An arginine on a loop of ribonuclease VapC from Sphingomonadales marks one edge of the site considered here, beside a largely helical surface rich in phenylalanine. The binder is a 74-residue minibinder. Every structure and binding outcome described comes from computation, and none from experiment.

Target sequence: MTEPAFLLDTNILIYLIDGTSETLRARVEDREPGELITSTLCVAEAAFGLRDDPAAQARLDMLLDIVKPAPFTLEAARQFPGVPFRRGKLDRFIAAHVLALGLVLVTNNPGDFADVPNLRIENWTI

Starting design: SEYEKLYDESKDDEDYYENAKKILKKIFEEANDGELGEEELEEEVELYAYVLKMMFPNRESAEIFFNAILKYYQ

The two are predicted to dock like this:
Amino acid sequence: MTEPAFLLDTNILIYLIDGTSETLRARVEDREPGELITSTLCVAEAAFGLRDDPAAQARLDMLLDIVKPAPFTLEAARQFPGVPFRRGKLDRFIAAHVLALGLVLVTNNPGDFADVPNLRIENWTI
Amino acid sequence: SEYEKLYDESKDDEDYYENAKKILKKIFEEANDGELGEEELEEEVELYAYVLKMMFPNRESAEIFFNAILKYYQ
């Protein structure tokens, strides 16, 4: 079984179900099954944003059969001393989750995470 | 604990969602130093409450996340 290596951020999930980035699609298609996961926090944020779009919610559900969501854990919560406080959405909790898992965060907004020490970040939309 | 109170006072997942929003609104308003307007604060409250509602069937996960919020925004 392939070990997880990359955690996909909320916007990346949205790009995949909408098919709006050919670069992202190609990068994802080159990966082995099991290398790509997401966070239950990303799933919740995506589902919240798609609450008025049942067709998009169905596409998300199909994607999650392949990109498995990992639950937020006590070990993720323990990462917060190393995650600078910043107001807003779920970014800080997602960063903590990625640090706990030891994975690479895939995002289209690397600037949102640039202040988090030791977080490995890649942007697959470029 | 604050999570135990939230859980015990909630009759179903809709009630839990509404109760969570009340708690989160207080936390986020006290942490807000003027960077977020009222509409942005409400959306933040709704998002976090939605996450807790999604976790509700699994008490352990919900409690971990809730306690992390309390510590982080303290």

At the start, the binder's third helix lies against target Ala44, Phe48 and Leu90, and its fourth against target Phe72, Phe80, Phe85 and Phe93. Binder Glu44 forms a salt bridge with the loop arginine, target Arg87. Each variant is built on the best design so far, called the working design, and its changes are retained only where stated.

## Variant 1: binder Tyr48 and Tyr72

Given lysine in place of Tyr48 and histidine in place of Tyr72, the variant is expected to fall short of the working design in binding. Lys48 hydrogen bonds to the backbone of target Gly88 and Lys89 but loses the tyrosine's packing against Lys89. His72 keeps its predecessor's packing partners while losing backbone hydrogen bonds to target Pro84 and Arg86. Either loss could contribute.

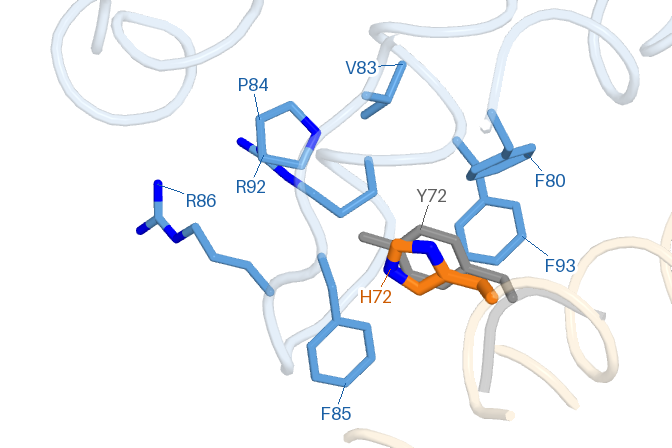
Histidine (orange) in place of binder Tyr72 (gray), with target residues in blue, including Phe80, Pro84, Phe85 and Arg86. Each close-up shows one of several predicted models, with close polar atoms joined by dashes; only those that persist from model to model count as bonds in the text.

## Variant 2: binder Leu47 and Tyr72

Versus the working design, a variant with serine in place of Leu47 and glutamate in place of Tyr72 is predicted to bind far worse. Leu47 rests against target Glu45, Phe48, Lys89 and Leu90, whereas the small, polar serine only grazes Phe48. Glu72 retains just target Phe80 and Phe85. Reduced nonpolar contact on both helices is a plausible cause.

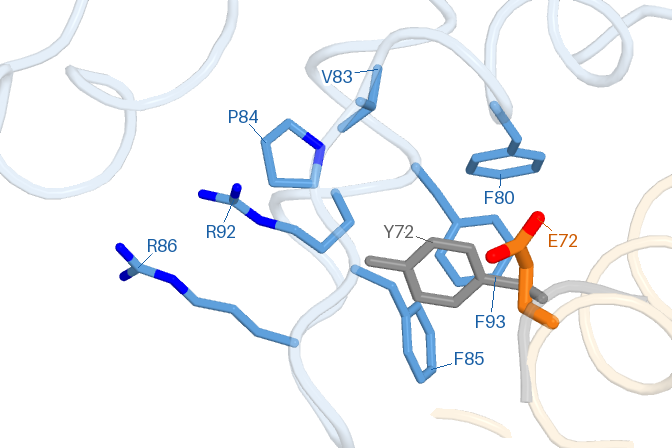
Glutamate in place of binder Tyr72, near target Phe80, Phe85, Arg92 and Phe93.

## Variant 3: binder Tyr72 and Tyr73

With glutamate in place of Tyr72 and phenylalanine in place of Tyr73, the variant and the working design are computed to bind about equally. Glu72 again keeps only target Phe80 and Phe85, and position 73 retains target Phe85 while trading Phe93 for Arg87. Tolerance of glutamate here suggests that Ser47 was the main liability in variant 2, although binder Phe73 may be compensating.

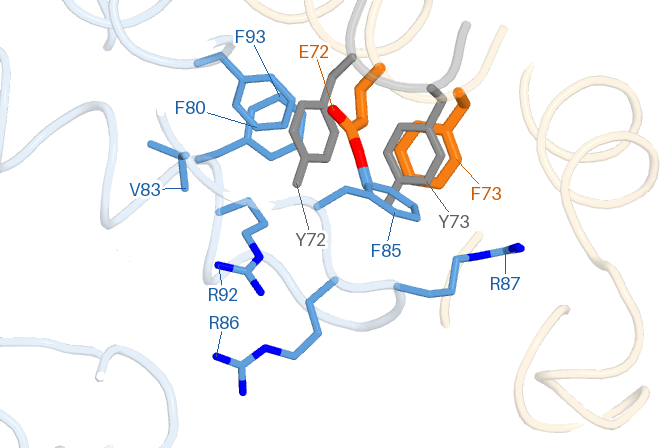
Glutamate and phenylalanine in place of binder Tyr72 and Tyr73, near target Phe80, Phe85 and Arg87.

## Variant 4: binder Glu46 and Ala68

When glycine is modeled in place of both Glu46 and Ala68, the complex is strongly destabilized. Position 46 largely loses target Phe48, and the already light contact at 68 thins further. Binder Phe65 also shifts from target Phe72 to Leu90. Because glycine favors a flexible backbone, these changes may loosen both interface helices as well as removing contact surface.

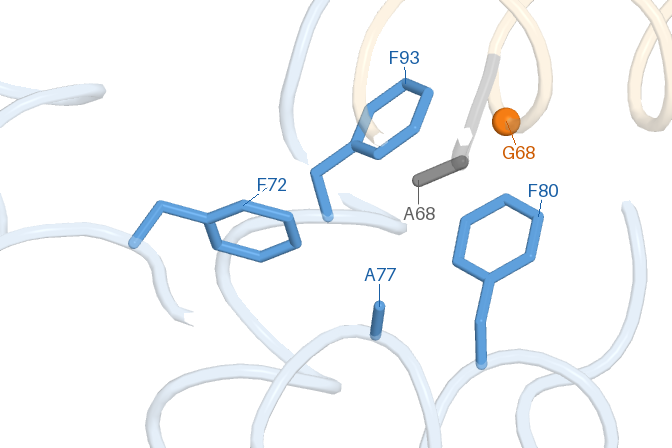
Glycine in place of binder Ala68, near target Phe72, Ala77, Phe80 and Phe93.

## Variant 5: binder Val51 and Met54

The changes are methionine in place of Val51 and tyrosine in place of Met54, and the result is predicted to be a much looser binder than the working design. Both original residues contact target Ala44, with Val51 also reaching Leu90. The variant cannot be placed reliably on the target, so its contacts are unknown. Larger side chains may crowd this closely apposed surface.

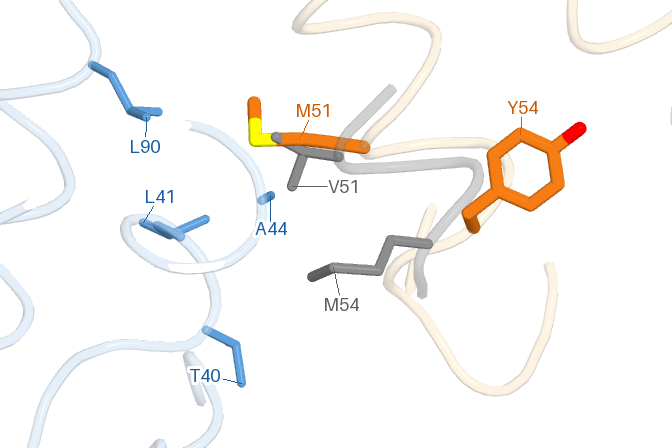
Methionine and tyrosine in place of binder Val51 and Met54, with target Thr40, Leu41, Ala44 and Leu90.

## Variant 6: binder Val51 and Met54

With alanine in place of Val51 and valine in place of Met54, predicted binding rises sharply. Ala51 only brushes target Ala44 and Leu90, while Val54 stays against Ala44. The gains appear elsewhere: binder Met55 meets target Leu41, and binder Ser61 hydrogen bonds to the backbone of target Phe72. The smaller pair may let the binder settle closer, though neither change can be credited alone. Both enter the working design.

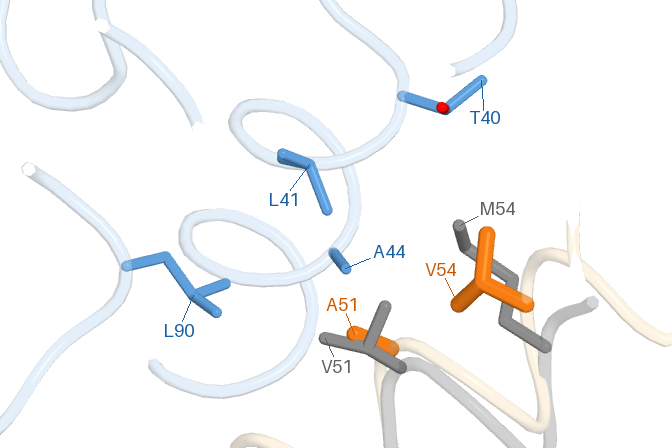
Alanine and valine in place of binder Val51 and Met54, with target Thr40, Leu41, Ala44 and Leu90.

## Variant 7: binder Glu46 and Ala51

Given arginine in place of Glu46 and valine in place of Ala51, binding is expected to fall far short of the working design's. Arg46 still lies against target Phe48, and Val51 regains packing with target Ala44 and Leu90, so lost contacts do not explain the result. Renewed bulk at 51 or the reversed charge at 46 could be responsible.

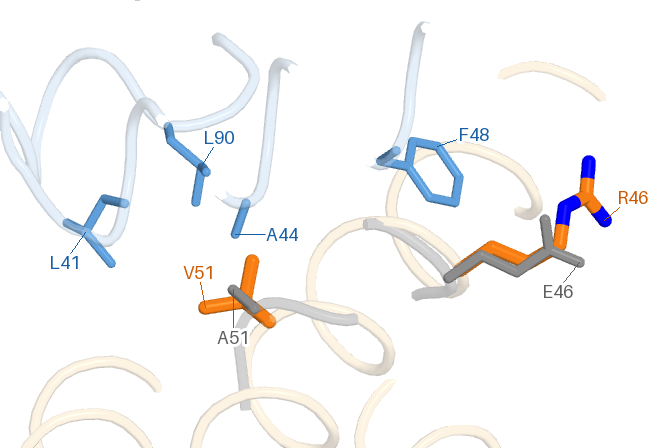
Arginine and valine in place of binder Glu46 and Ala51, near target Ala44, Phe48 and Leu90.

## Variant 8: binder Tyr72 and Tyr73

Relative to the working design, glutamate in place of Tyr72 with aspartate in place of Tyr73 gives worse predicted binding. Glu72 exchanges aromatic packing and backbone hydrogen bonds for a salt bridge with target Arg92. Asp73 loses target Phe85 and Arg87. Comparison with variant 3 suggests that a ring at 73 is useful, although the two are built on different designs.

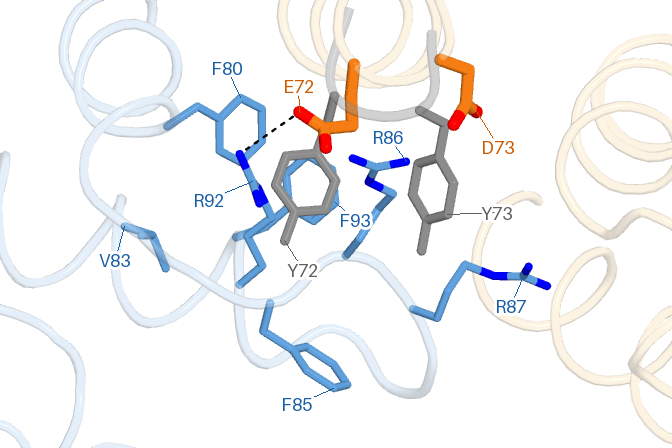
Glutamate and aspartate in place of binder Tyr72 and Tyr73, near target Phe85, Arg87 and Arg92.

## Variant 9: binder Glu44 and Asn58

The variant with lysine in place of Glu44 and serine in place of Asn58 is computed to bind much more weakly than the working design. Lys44 forfeits the salt bridge with target Arg87 and the hydrogen bond to the backbone of target Gly88. Ser58 loses only a glancing contact with target Pro71. A positive charge facing the arginine is therefore the likelier cause.

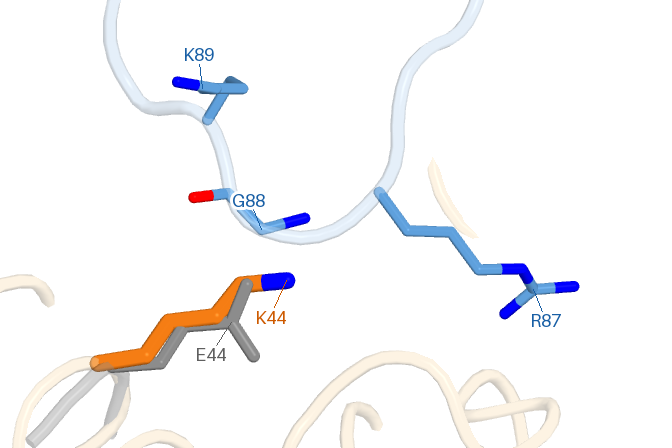
Lysine in place of binder Glu44, near target Arg87, Gly88 and Lys89.

## Variant 10: binder Ile64 and Phe65

When asparagine is modeled in place of Ile64 and isoleucine in place of Phe65, the complex is greatly destabilized. Asn64 keeps target Thr73 and Leu74 but loses Phe72, and Ile65 keeps target Leu41 and Phe72 but loses Phe93. Each change gives up an aromatic partner, suggesting that this patch needs large, nonpolar side chains to cover it.

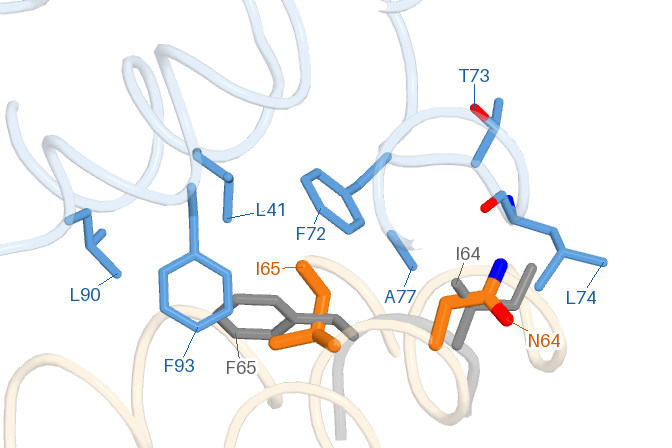
Asparagine and isoleucine in place of binder Ile64 and Phe65, near target Leu41, Phe72, Leu74 and Phe93.

## Variant 11: binder Tyr48 and Ala68

Here the changes are phenylalanine in place of Tyr48 and leucine in place of Ala68, and the result is predicted to be a tighter binder than the working design. The new ring at 48 still contacts target Lys89, Leu90 and Phe93, without the tyrosine's backbone hydrogen bond. Where alanine made only faint contact, Leu68 nestles among target Phe72, Ala77, Phe80 and Phe93. Filling this hydrophobic space probably outweighs the losses, which include the hydrogen bond from binder Tyr72 to target Arg86, but neither change is tested alone. Both are carried forward.

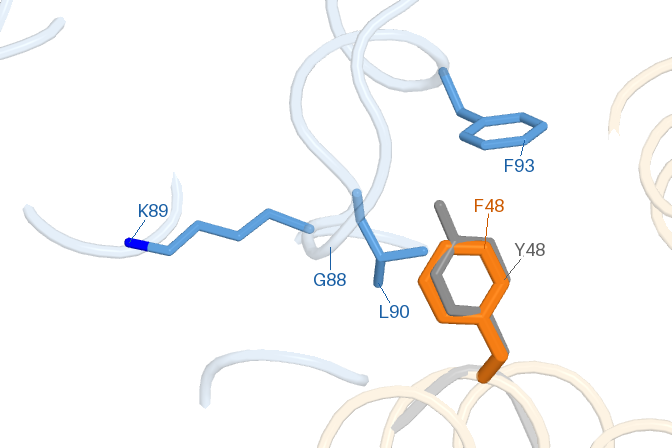
Phenylalanine in place of binder Tyr48, near target Lys89, Leu90 and Phe93.

## Variant 12: binder Tyr50 and Ile69

With glutamate in place of Tyr50 and valine in place of Ile69, modeled binding drops steeply. Tyr50 covers target Ala44, Ala47 and Phe48, whereas Ile69 merely skims target Phe93. Neither replacement holds a lasting contact. The larger loss is at 50, where a carboxylate seems poorly matched to the nonpolar surface.

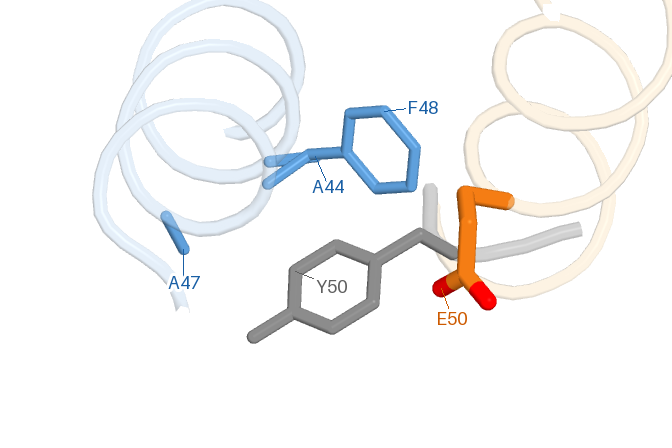
Glutamate in place of binder Tyr50, near target Ala44, Ala47 and Phe48.

## Variant 13: binder Ala31 and Tyr73

Given aspartate in place of Ala31 and phenylalanine in place of Tyr73, the variant is expected to bind far less well than the working design. Position 31 swaps a backbone hydrogen bond to target Arg87 for a salt bridge, and Phe73 scarcely reaches target Phe85 and Arg87. Since variant 3 tolerates Phe73, the aspartate may be disturbing the fit around the arginine. A further salt bridge, from binder Glu43 to target Arg51, does not offset the loss.

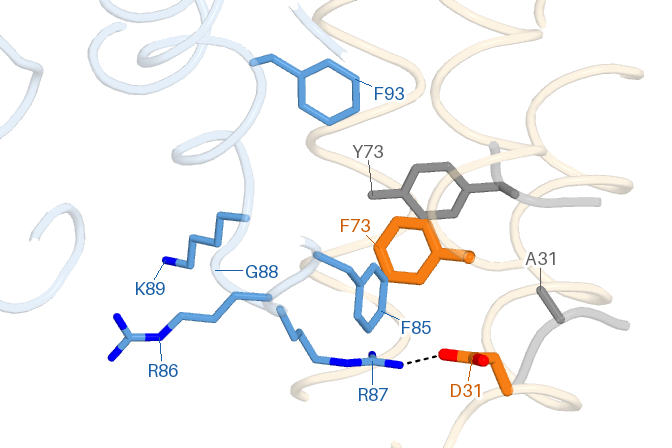
Aspartate and phenylalanine in place of binder Ala31 and Tyr73, near target Phe85 and Arg87.

## Variant 14: binder Asn58 and Tyr72

Compared with the working design, a variant with valine in place of Asn58 and threonine in place of Tyr72 is predicted to bind about as well. Val58 gives up a marginal contact with target Pro71, and Thr72 keeps target Phe80 and Phe85 while losing Pro81. As in variant 3, the ring at 72 appears dispensable when position 73 is aromatic.

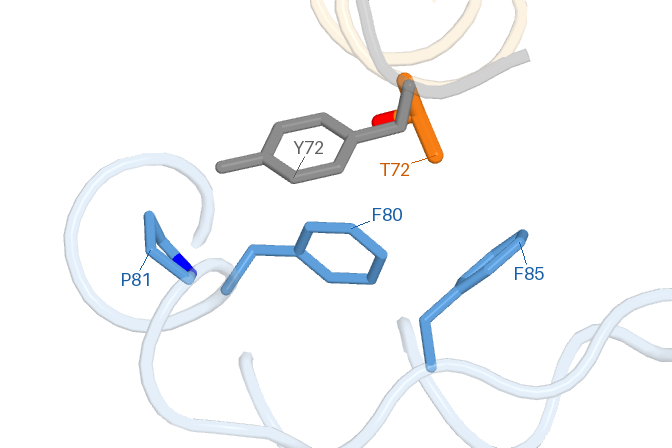
Threonine in place of binder Tyr72, near target Phe80, Pro81 and Phe85.

## Variant 15: binder Ala31 and Tyr50

The variant with glutamine in place of Ala31 and isoleucine in place of Tyr50 has much weaker computed binding than the working design. Ile50 retains target Phe48 but no longer spans Ala44 and Ala47. Backbone hydrogen bonds from binder positions 28 and 31 to target Arg87 disappear, as does the bond from binder Glu44 to target Gly88. Either region could account for the decline.

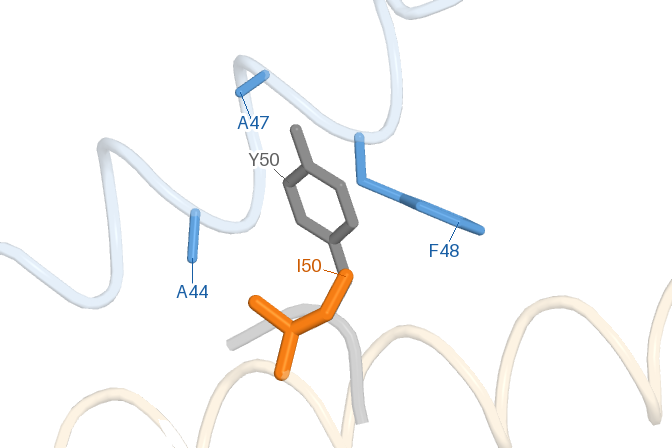
Isoleucine in place of binder Tyr50, near target Ala44, Ala47 and Phe48.

## Variant 16: binder Ser61 and Tyr73

Modeling isoleucine in place of Ser61 and aspartate in place of Tyr73 strongly destabilizes the complex. Lacking a hydroxyl, Ile61 loses the hydrogen bond to target Phe72 and leans on Pro71 instead. Asp73 forms a salt bridge with target Arg87, but the backbone bonds from binder Phe28 and Ala31 to that arginine vanish. As in variant 13, a new charge pair may come at the expense of a better arrangement.

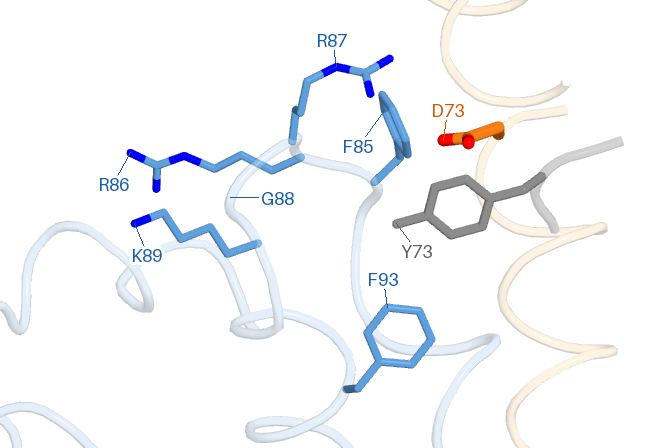
Aspartate in place of binder Tyr73, near target Phe85, Arg87 and Gly88.

## Variant 17: binder Glu46 and Val54

Under evaluation are valine in place of Glu46 and tryptophan in place of Val54, and the predicted result is a far looser binder than the working design. Val46 keeps target Phe48, and Trp54 extends beyond target Ala44 to Val43 and Ala47. However, binder Leu47 loses target Phe48, and binder Phe28 loses its bond to target Arg87. The bulky ring may wedge the surfaces apart, though removing Glu46 may also matter.

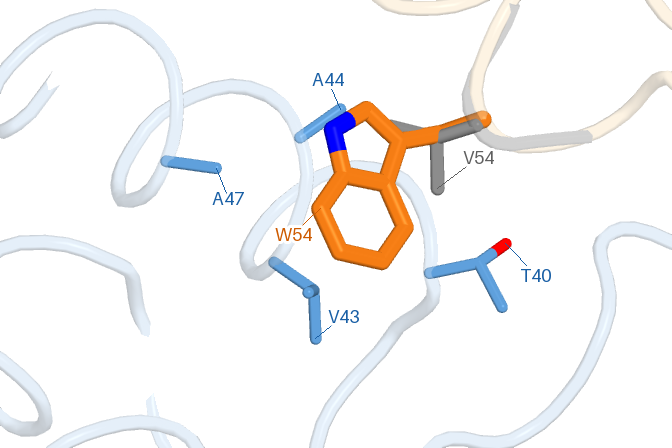
Tryptophan in place of binder Val54, near target Val43, Ala44 and Ala47.

## Variant 18: binder Leu47 and Met55

With threonine in place of Leu47 and isoleucine in place of Met55, predicted binding falls sharply. Leu47 contacts target Glu45, Phe48 and Leu90, and Met55 contacts target Leu41 and Phe72. No dependable bound arrangement emerges for the variant, so any explanation is tentative. The shorter, beta-branched replacements may be unable to reach these partners.

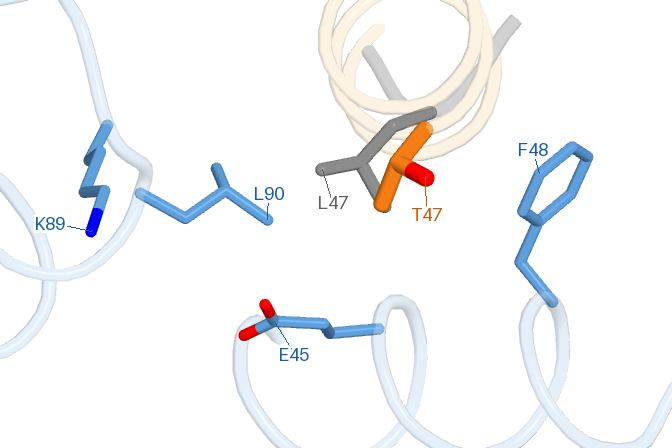
Threonine in place of binder Leu47, with target Glu45, Phe48, Lys89 and Leu90.

## The final design

The best design overall is variant 11, carrying phenylalanine in place of Tyr48, alanine in place of Val51, valine in place of Met54 and leucine in place of Ala68. It is predicted to bind far better than the starting design, and its interface is modeled with confidence.

Final sequence: SEYEKLYDESKDDEDYYENAKKILKKIFEEANDGELGEEELEEEVELFAYALKVMFPNRESAEIFFNLILKYYQ

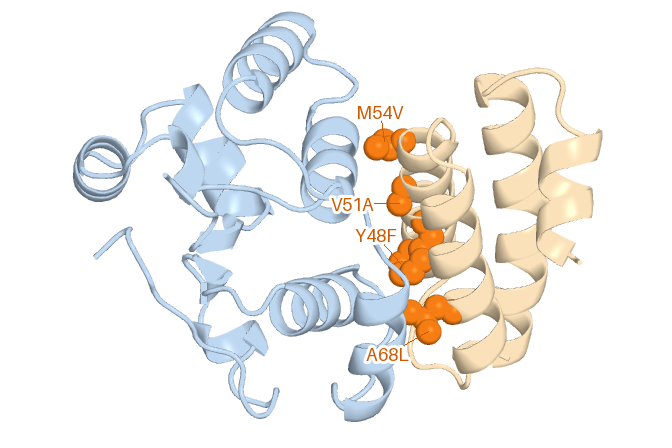
The final complex, with the target in pale blue, the binder in pale orange and side chains that differ from the start as orange spheres.

## What the predictions favor

Because the changes come in pairs, preferences at single positions are inferences. The predictions favor broad nonpolar coverage of the target's phenylalanines. Binder Leu47 and Tyr50 cover target Phe48, a ring at binder position 48 meets target Leu90 and Phe93, and binder Met55, Ile64, Phe65 and Leu68 gather around target Phe72. Opposite target Ala44, small side chains are preferred, namely alanine at 51 with valine at 54.

At the polar edges, the predictions favor keeping binder Glu44 and the backbone at 28 and 31 engaged with target Arg87, with an aromatic residue at 73 alongside and Ser61 bonded to the backbone of target Phe72. Binder Glu46 is best retained, as every variant replacing it fares poorly, whereas positions 58 and 72 appear more tolerant.

The changes to avoid in the binder are bulk at 51 and 54, glycine in the interface helices, polar or smaller residues at 47, 50, 64 and 65, positive charge at 44, and aspartate at 31 or 73, even where it adds a salt bridge.